Interviewer: The target is the dihydrolipoyllysine-residue acetyltransferase component of the pyruvate dehydrogenase complex, from Eubacteriales.

Target sequence: MAKVEINMPRFGAQMKEGKILNWMVSVGDHVEEDDGLLEVKAEKMDAEVESLYTGTVIEIIAKEGEVYPVGAVLGYMDAEDED

Starting minibinder sequence: DSTYEVGKFSIYVEELGNYASFIVRKKVDSVSKETINEILSLGKRVYVFLEDGFIEVPFQKRHSQGEEAKKLIEKIMKILQ

This is the structural model for those sequences.
């Protein structure tokens, strides 16, 4: 298993930042690739950030209600299927 | 980061460590709900946004999934053609 970042994704070509609406998981949760991790507000629409990896959530950094730029580290996972 | 022009499409690629973020973008007058639903049915982590006369279809793939990304781009462009 390897530590990987959960990043604020780019949902639009002009997107600069997103607001954390709610986390759908907690530290210690096992997730499969494509499972929902959190909801964010991306300028004009809400979007679900889904996991790129199967693994375990080990840290949640980003706080609900706060705004983070694209690419910001929102948390960390221990990934089972690292590239 | 790269931008590729393919016909009437712009394809944005942003490299983010072990994965890449892709946006397939095209200028449109309107897009039917049927077309939007067809794109959304292509898979998980495929999104659709309408912005300022454009349709944008973002998705993310790990670097090991490069061929899957190419196939997905081709499918999106075929639907929006």
């Amino acid at each position: 298993m390897a530590k990987v970042e959960i990043n604020m994704p780019r949902f639009g070509a002009q997107m600069k930042e997103g607001k954390i609406l709610n986390w759908m998981v907690s530290v210690g949760d096992h997730v499969e690739e494509d499972d929902g991790l959190l909801e964010v507000k991306a300028e004009k629409m809400d979007a679900e950030v889904e996991s790129l990896y199967t693994g375990t959530v080990i840290e949640i950094i980003a706080k609900e209600g706060e705004v983070y730029p694209v690419g910001a580290v929102l948390g960390y996972m221990d990934a089972e299927d690292e590239d | 980061d790269s931008t590729y022009e393919v016909g009437k499409f712009s394809i944005y690629v942003e490299e983010l460590g072990n994965y890449a973020s892709f946006i397939v973008r095209k200028k449109v007058d309107s897009v039917s709900k049927e077309t939007i639903n067809e794109i959304l049915s292509l898979g998980k982590r495929v999104y659709v946004f309408l912005e300022d006369g454009f349709i944008e279809v973002p998705f993310q793939k790990r670097h090991s999934q490069g061929e899957e990304a190419k196939k997905l781009i081709e499918k999106i462009m075929k639907i929006l053609q």

Every structure and binding outcome we discuss is a computed prediction, not a measurement.

In the first round, is the binder swap p.His63Lys predicted to be an improvement on the starting design?

Designer: No, the two come out roughly equal. The binder's loop residue His63 only grazes target Asp83, and lysine finds no lasting partner despite that nearby acid. The starting design remains the template, the best design so far, on which each new swap is made.

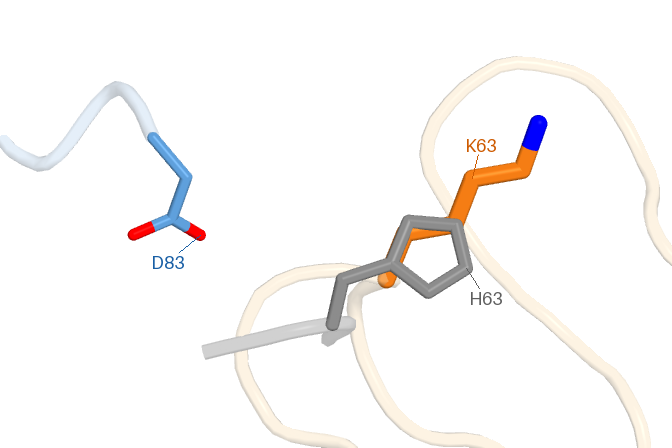
The binder swap p.His63Lys beside target Asp83, with the old side chain in gray, the new one in orange and the target residue in blue. The close-ups each come from a single predicted structure, whose polar contacts are dashed; the text counts only contacts that most of the models share.

Interviewer: Does p.Glu56Lys gain or lose affinity compared with the template?

Designer: It loses predicted affinity. Glu56, on the binder's fifth strand, hydrogen-bonds to the backbone of target Ala13. Lysine cannot accept a hydrogen bond as glutamate does, which may be the cause, but the variant's modelled placement is too uncertain to tell.

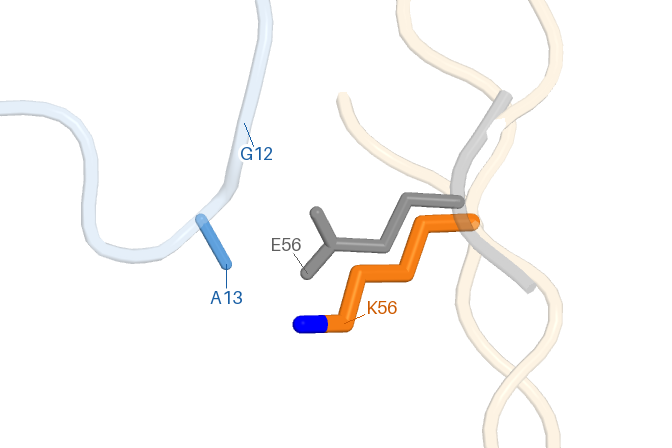
The swap p.Glu56Lys, with target Gly12 and Ala13.

Interviewer: Is p.Val48Leu something I'd regret ordering, binding-wise?

Designer: Not really; predicted binding is about unchanged. Neither valine nor the larger leucine makes lasting contact with the target from this binder loop position. A tie leaves the template as it is.

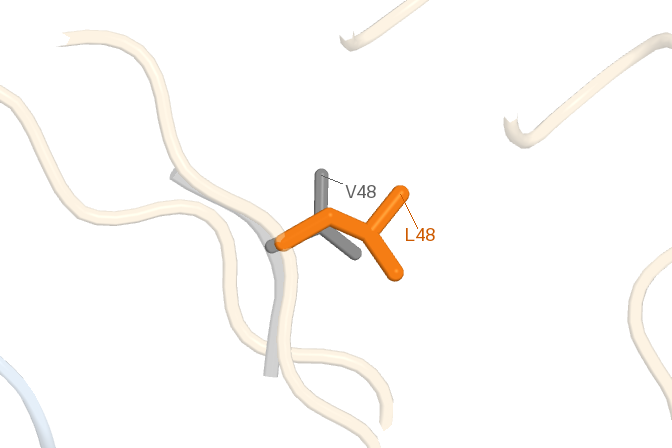
The swap p.Val48Leu, with no target residue close enough to draw.

Interviewer: Is p.Arg62Met deleterious to binding?

Designer: Yes, it is predicted to be. Arg62, on the binder's fifth strand, forms salt bridges with target Glu33, Asp81 and Asp83, hydrogen-bonds to the target's Leu52 backbone and rests against its Tyr53. Methionine has no charge to offer those acids, a plausible reason for the loss, though the variant has no reliable modelled arrangement to inspect.

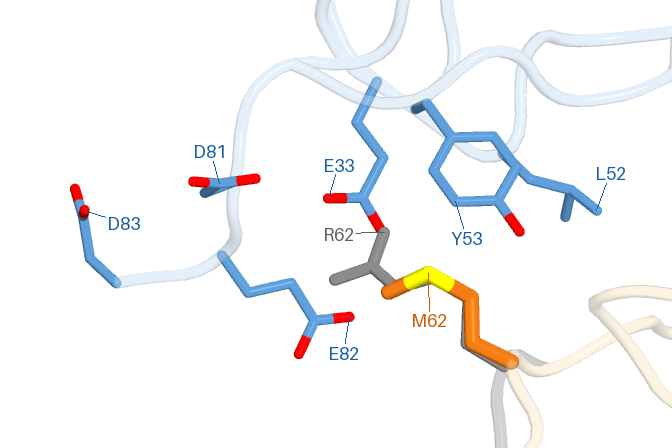
The swap p.Arg62Met among target Glu33, Leu52, Tyr53, Asp81 and Asp83.

Interviewer: So if I introduce p.Tyr47Lys, does binding go down?

Designer: No, predicted binding goes up by a large margin. The binder's loop residue Tyr47 lies against target Phe11 and hydrogen-bonds to the backbone of target Glu48. Lysine keeps both interactions, adds contact with target Ala47 and forms a salt bridge with target Glu50. Binder Gln60 also gains contact with target Leu52.

Lysine probably suits this spot because its hydrocarbon stem can pack while its charged tip reaches an acid. This variant becomes the template.

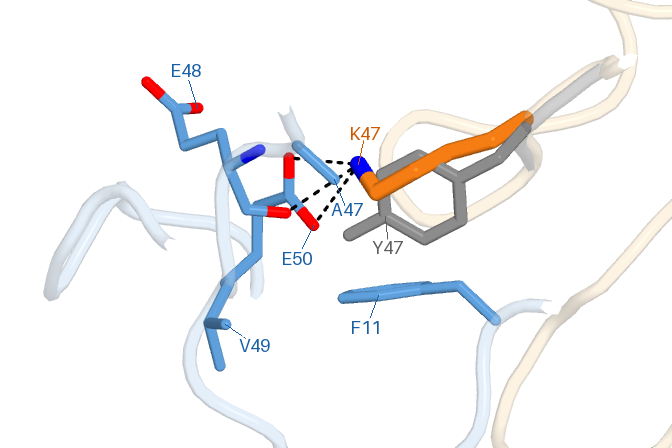
The swap p.Tyr47Lys, with target Phe11, Ala47, Glu48 and Glu50.

Interviewer: Would you expect p.Phe49Tyr to improve on that new template?

Designer: No, the prediction is roughly equal. Phe49, on the binder's fourth strand, touches target Phe11 and Met45, while tyrosine keeps only the methionine contact. Either aromatic ring seems adequate, and phenylalanine stays.

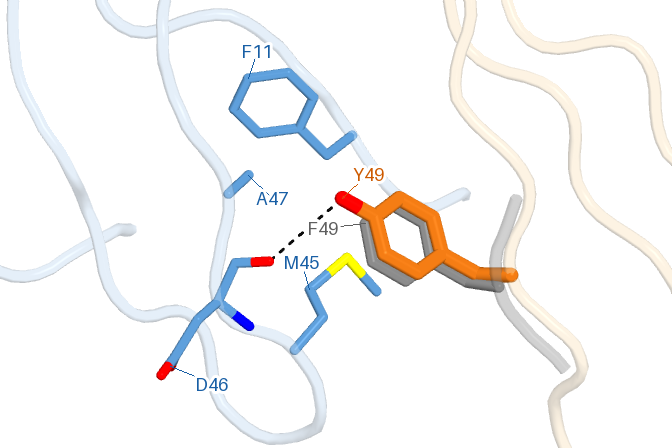
The swap p.Phe49Tyr near target Phe11 and Met45.

Interviewer: Does p.Ser2Ala gain or lose affinity for the target?

Designer: Neither; computed affinity is about the same. This position on the binder's first strand has no persistent target contact with either residue. Elsewhere, the salt bridge from binder Arg62 to target Asp81 reappears, without an evident benefit. Ser2 stays.

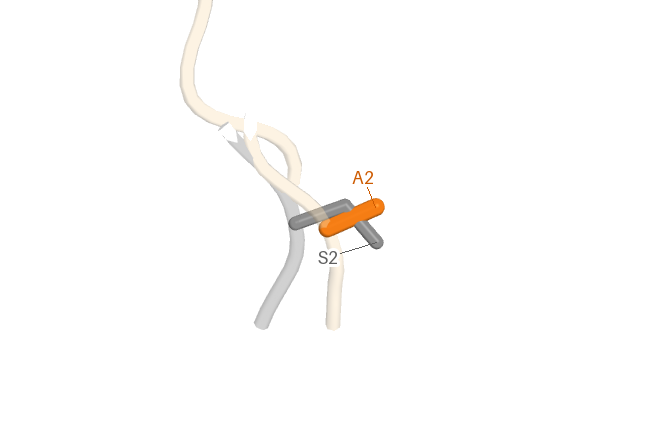
The swap p.Ser2Ala, with no target residue near enough to show.

Interviewer: Would I regret ordering p.Glu51Ile?

Designer: No, it improves predicted binding. Glu51, on the binder's fourth strand, both touches target Lys44 and forms a salt bridge with it. Isoleucine keeps only the packing. Elsewhere, binder Glu56 settles against target Ala13, and binder Arg62 regains its bridge to target Asp81.

An exposed salt bridge can be worth little because both charges are already well served by water, so a nonpolar neighbor for the lysine's stem may do better. In the starting design, Glu51 also lies near target Glu43, so relief of repulsion is another possibility. Ile51 joins the template.

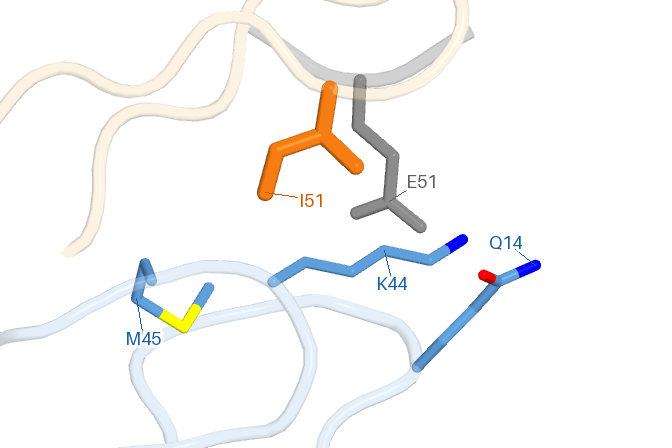
The swap p.Glu51Ile, with target Gln14, Lys44 and Met45.

Interviewer: Is p.Arg62Gln deleterious in this round?

Designer: Yes, modelled binding is weaker. Glutamine preserves the hydrogen bond to the target's Leu52 backbone and the contact with its Tyr53, but gives up the salt bridges to its Glu33, Asp81 and Asp83. Binder Tyr19 also loses a hydrogen bond to target Asn7, and binder Ser64 its packing against target Asp83. With methionine and glutamine both falling short, arginine's charge looks important here.

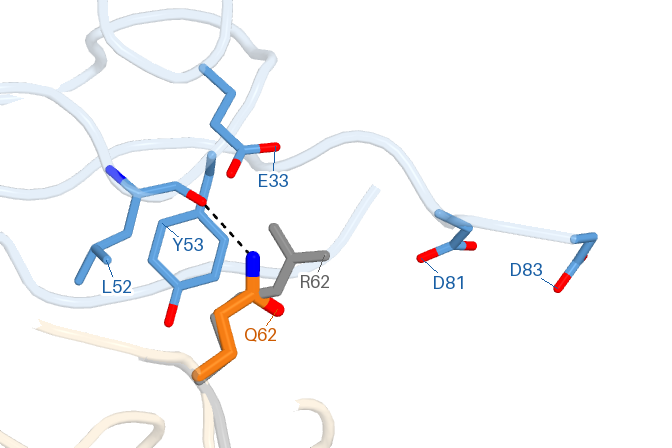
The swap p.Arg62Gln among target Glu33, Leu52, Tyr53, Asp81 and Asp83.

Interviewer: If I introduce p.Lys47Gln, does binding go down?

Designer: Yes, it is predicted to drop. Glutamine still touches target Ala47 and bonds to the target's Glu48 backbone, but loses the contact with its Phe11 and the salt bridge with its Glu50. Nearby, binder Arg45 trades its bridges to target Glu33 and Asp34 for one to Glu48, and binder Lys44 pairs with target Asp35.

Those new pairings apparently don't compensate. Tyrosine and glutamine both make the backbone bond, so lysine's advantage likely comes from its charge. Lys47 stays.

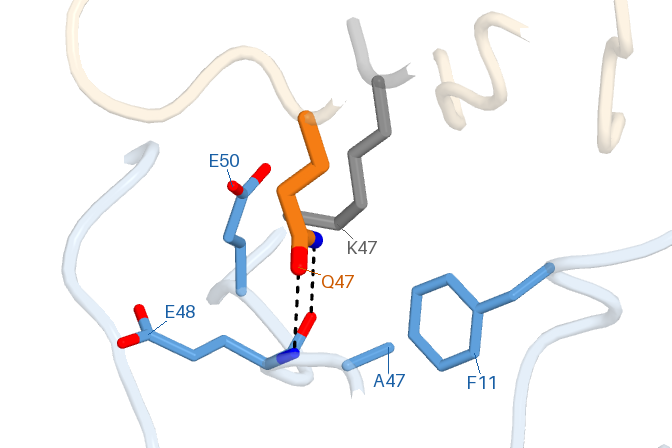
The swap p.Lys47Gln, with target Phe11, Ala47, Glu48 and Glu50.

Interviewer: Is p.Ser21Tyr predicted to be an improvement on the template?

Designer: No, a step backward. Ser21, on the binder's third strand, hydrogen-bonds to the backbone of target Arg10. Tyrosine instead leans on target Pro9, while binder Gln60 loses its own contact with that proline, and binder Arg25 and Glu56 stop packing against target Ala13. The ring may be too bulky for such a close approach.

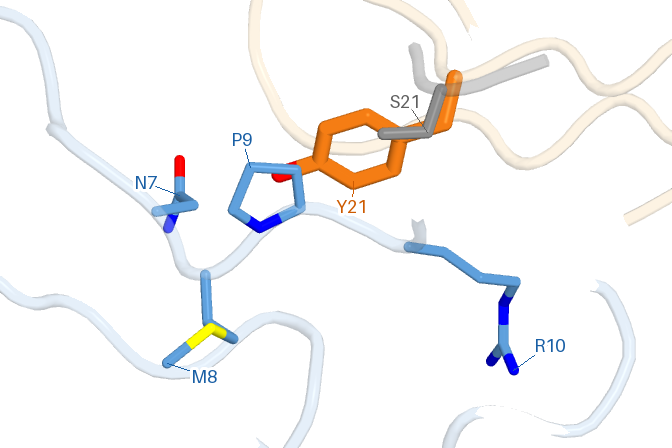
The swap p.Ser21Tyr beside target Asn7, Met8, Pro9 and Arg10.

Interviewer: Tell me whether p.Tyr19Ser gains or loses affinity.

Designer: It gains predicted affinity. Tyr19, on the binder's third strand, hydrogen-bonds to the backbone and side chain of target Asn7, and packs against both that residue and target Leu52. Serine merely brushes Leu52, while binder Glu14 gains packing against target Arg10.

The contacts don't readily explain the gain. Perhaps removing the ring lets neighboring residues sit better. Ser19 is carried into the template.

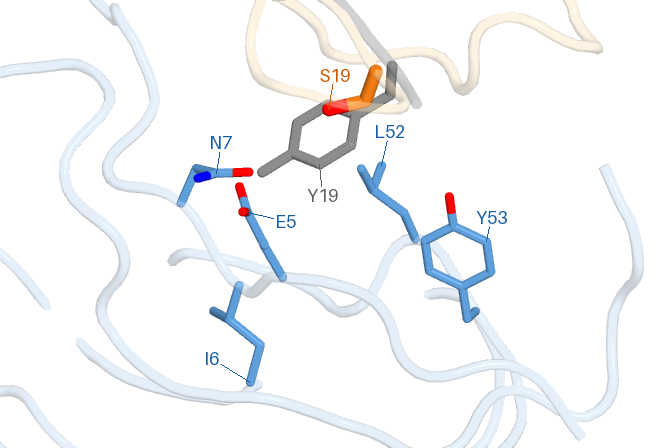
The swap p.Tyr19Ser, with target Asn7, Leu52 and Tyr53.

Interviewer: Binding-wise, is p.Ile23Thr an order I'd regret?

Designer: Probably; predicted binding gets worse. Ile23, on the binder's third strand, sits against Arg10 and Gly12 in a target loop, which the smaller threonine only skims. Binder Glu56 also loses its packing with target Ala13, and binder Arg62 its bridge to target Asp81. Isoleucine's nonpolar bulk seems to help seat that loop.

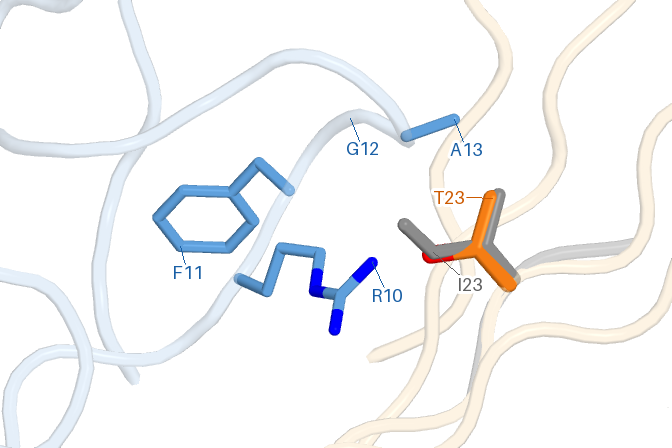
The swap p.Ile23Thr beside target Arg10, Phe11, Gly12 and Ala13.

Interviewer: And is p.Ile23Glu deleterious?

Designer: Yes, according to the prediction. Glutamate touches target Gly12 and Ala13 and hydrogen-bonds to the latter's backbone. However, contact with target Arg10 goes, as does binder Glu56's packing against Ala13. The new bond may not repay the cost of drawing a charged group partly out of water. Ile23 stays.

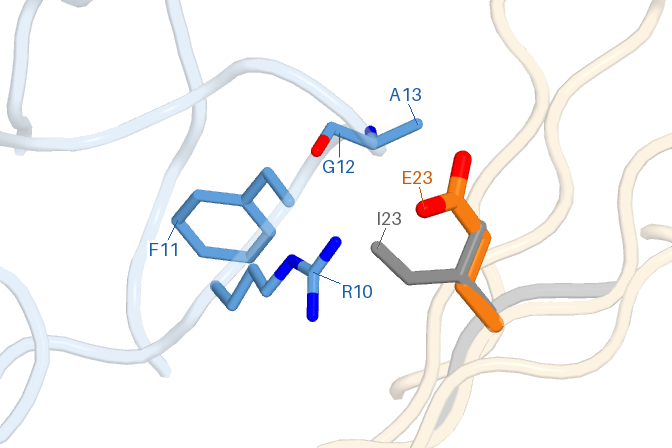
The swap p.Ile23Glu, with target Arg10, Phe11, Gly12 and Ala13.

Interviewer: So with p.Lys44His in the binder, does binding go down?

Designer: No, it is expected to hold steady. The binder's Lys44 lies in a loop and rests against target Asp34 without forming a salt bridge. Histidine makes the same contact, so a full positive charge appears unnecessary. The template is unchanged.

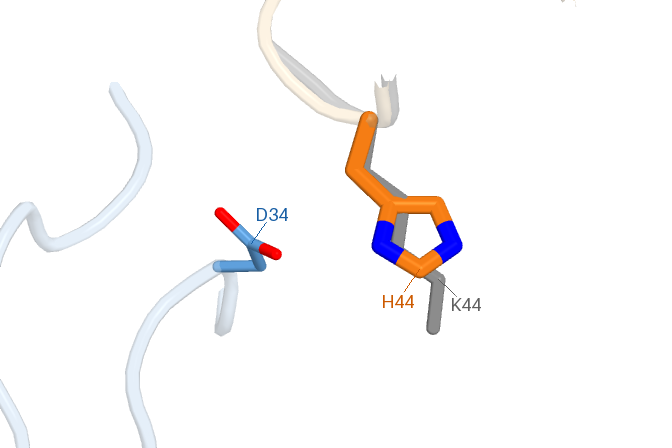
The binder swap p.Lys44His next to target Asp34.

Interviewer: Does the prediction make p.Leu16His an improvement?

Designer: No, it is roughly level. Leu16, on the binder's second strand, touches target Asn7. Histidine keeps that contact and also reaches target Gly71, while binder Glu14 loses touch with target Val70. These changes may offset each other, and leucine stays.

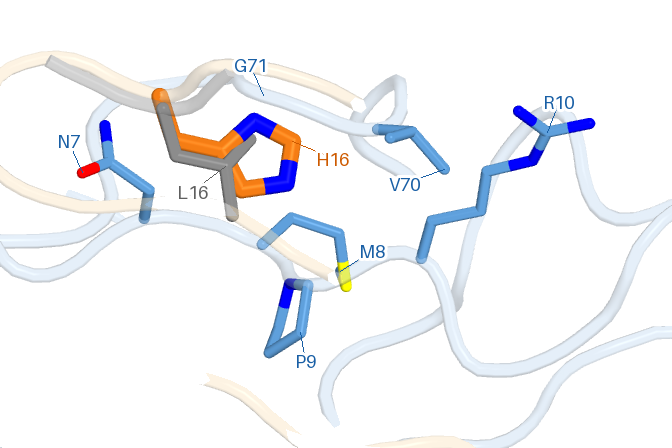
The swap p.Leu16His near target Asn7, Val70 and Gly71.

Interviewer: Does the binder gain or lose affinity with p.Lys44Ser?

Designer: Neither; modelled affinity is essentially conserved. Serine maintains the contact with target Asp34 and adds a hydrogen bond to it, which may simply replace a bond to water. The position seems tolerant, and the template keeps lysine.

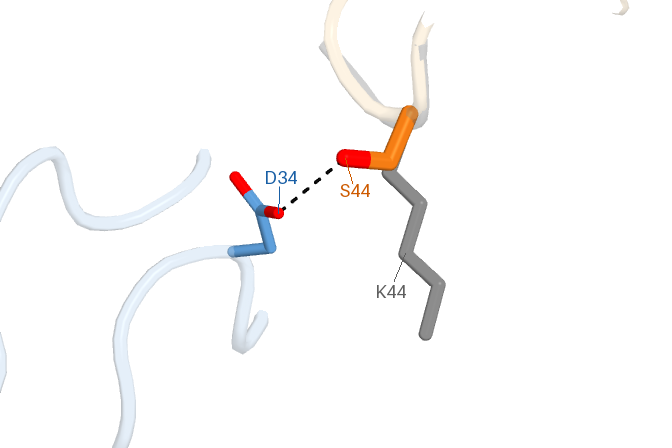
The binder swap p.Lys44Ser next to target Asp34.

Interviewer: Would I regret ordering p.Ser21Tyr now that the template carries Ser19?

Designer: Very likely; predicted binding gets far worse. Binder Ser21 now packs against target Arg10 as well as bonding to its backbone, and tyrosine exchanges both interactions for contact with target Pro9. Binder Tyr12 and Glu14 also lose their packing with Arg10, and Glu14 with target Val70. The penalty may be larger than before because this template fits more closely around that arginine.

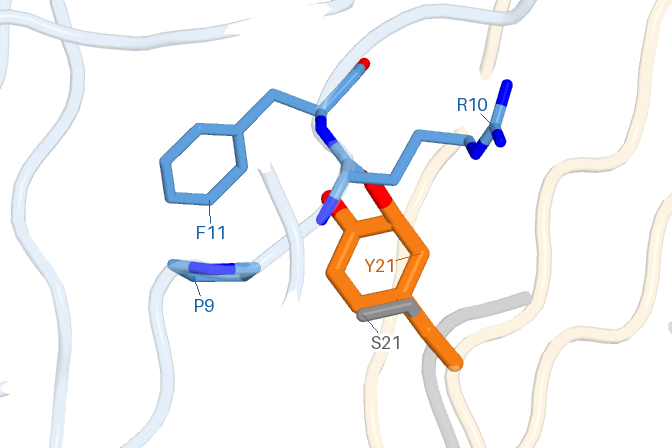
The swap p.Ser21Tyr, with target Pro9, Arg10 and Phe11.

Interviewer: Is p.Ile23Gln deleterious to binding?

Designer: Yes, computed binding is weaker. Glutamine hydrogen-bonds to the backbones of target Phe11 and Ala13 and touches the target's Gly12 and Ala13, but no longer packs against its Arg10. Binder Glu56 again loses its packing with Ala13. Threonine and glutamate share these losses, which suggests that nonpolar fit matters more here than added hydrogen bonds.

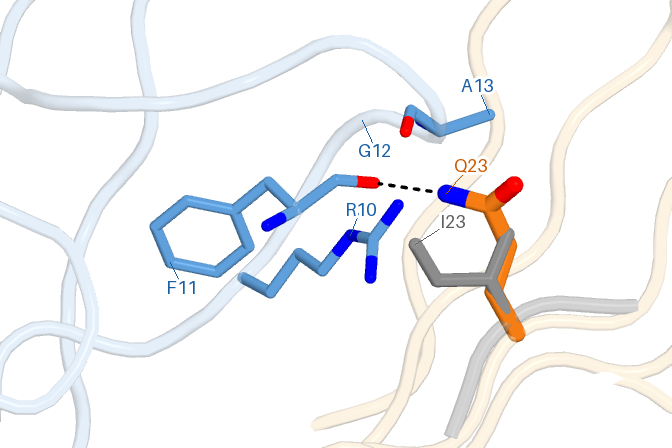
The swap p.Ile23Gln beside target Arg10, Phe11, Gly12 and Ala13.

Interviewer: Which design comes out best overall?

Designer: The one carrying p.Tyr47Lys, p.Glu51Ile and p.Tyr19Ser. It is predicted to bind far better than the starting design, and its interface is modelled with confidence.

Its sequence is: DSTYEVGKFSIYVEELGNSASFIVRKKVDSVSKETINEILSLGKRVKVFLIDGFIEVPFQKRHSQGEEAKKLIEKIMKILQ

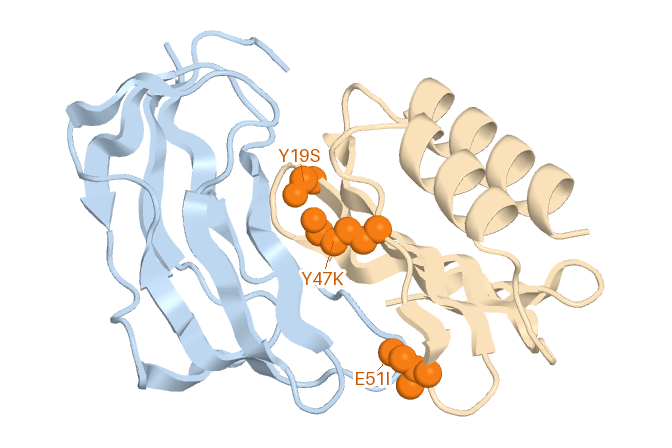
The whole final complex, with the target in pale blue, the binder in pale orange and the side chains that differ from the start as orange spheres.

Interviewer: What does this target want from a binder?

Designer: The predictions favor long, positively charged side chains that reach its acids. Binder Lys47 pairs with target Glu50 while lying against Phe11, and binder Arg62 engages target Glu33, Asp81 and Asp83. The uncharged alternatives tried at both positions fare worse. Merely being near an acid is not enough, as lysine brings no advantage at binder positions 44 and 63.

Along the target loop from Arg10 to Ala13, they favor a close fit: a small hydrogen-bonding serine at binder position 21, a nonpolar isoleucine at 23 and a glutamate at 56 to bond with the backbone. They also prefer serine to tyrosine at binder position 19, and isoleucine to glutamate at 51, facing target Lys44. Either phenylalanine or tyrosine serves at binder position 49, against target Met45. Binder Glu14 and Arg45 form further salt bridges, though no swap tests their worth.

The predictions argue against a bulky ring at binder position 21, polar replacements at 23, charge reversal at 56 and loss of the positive charge at 47 or 62.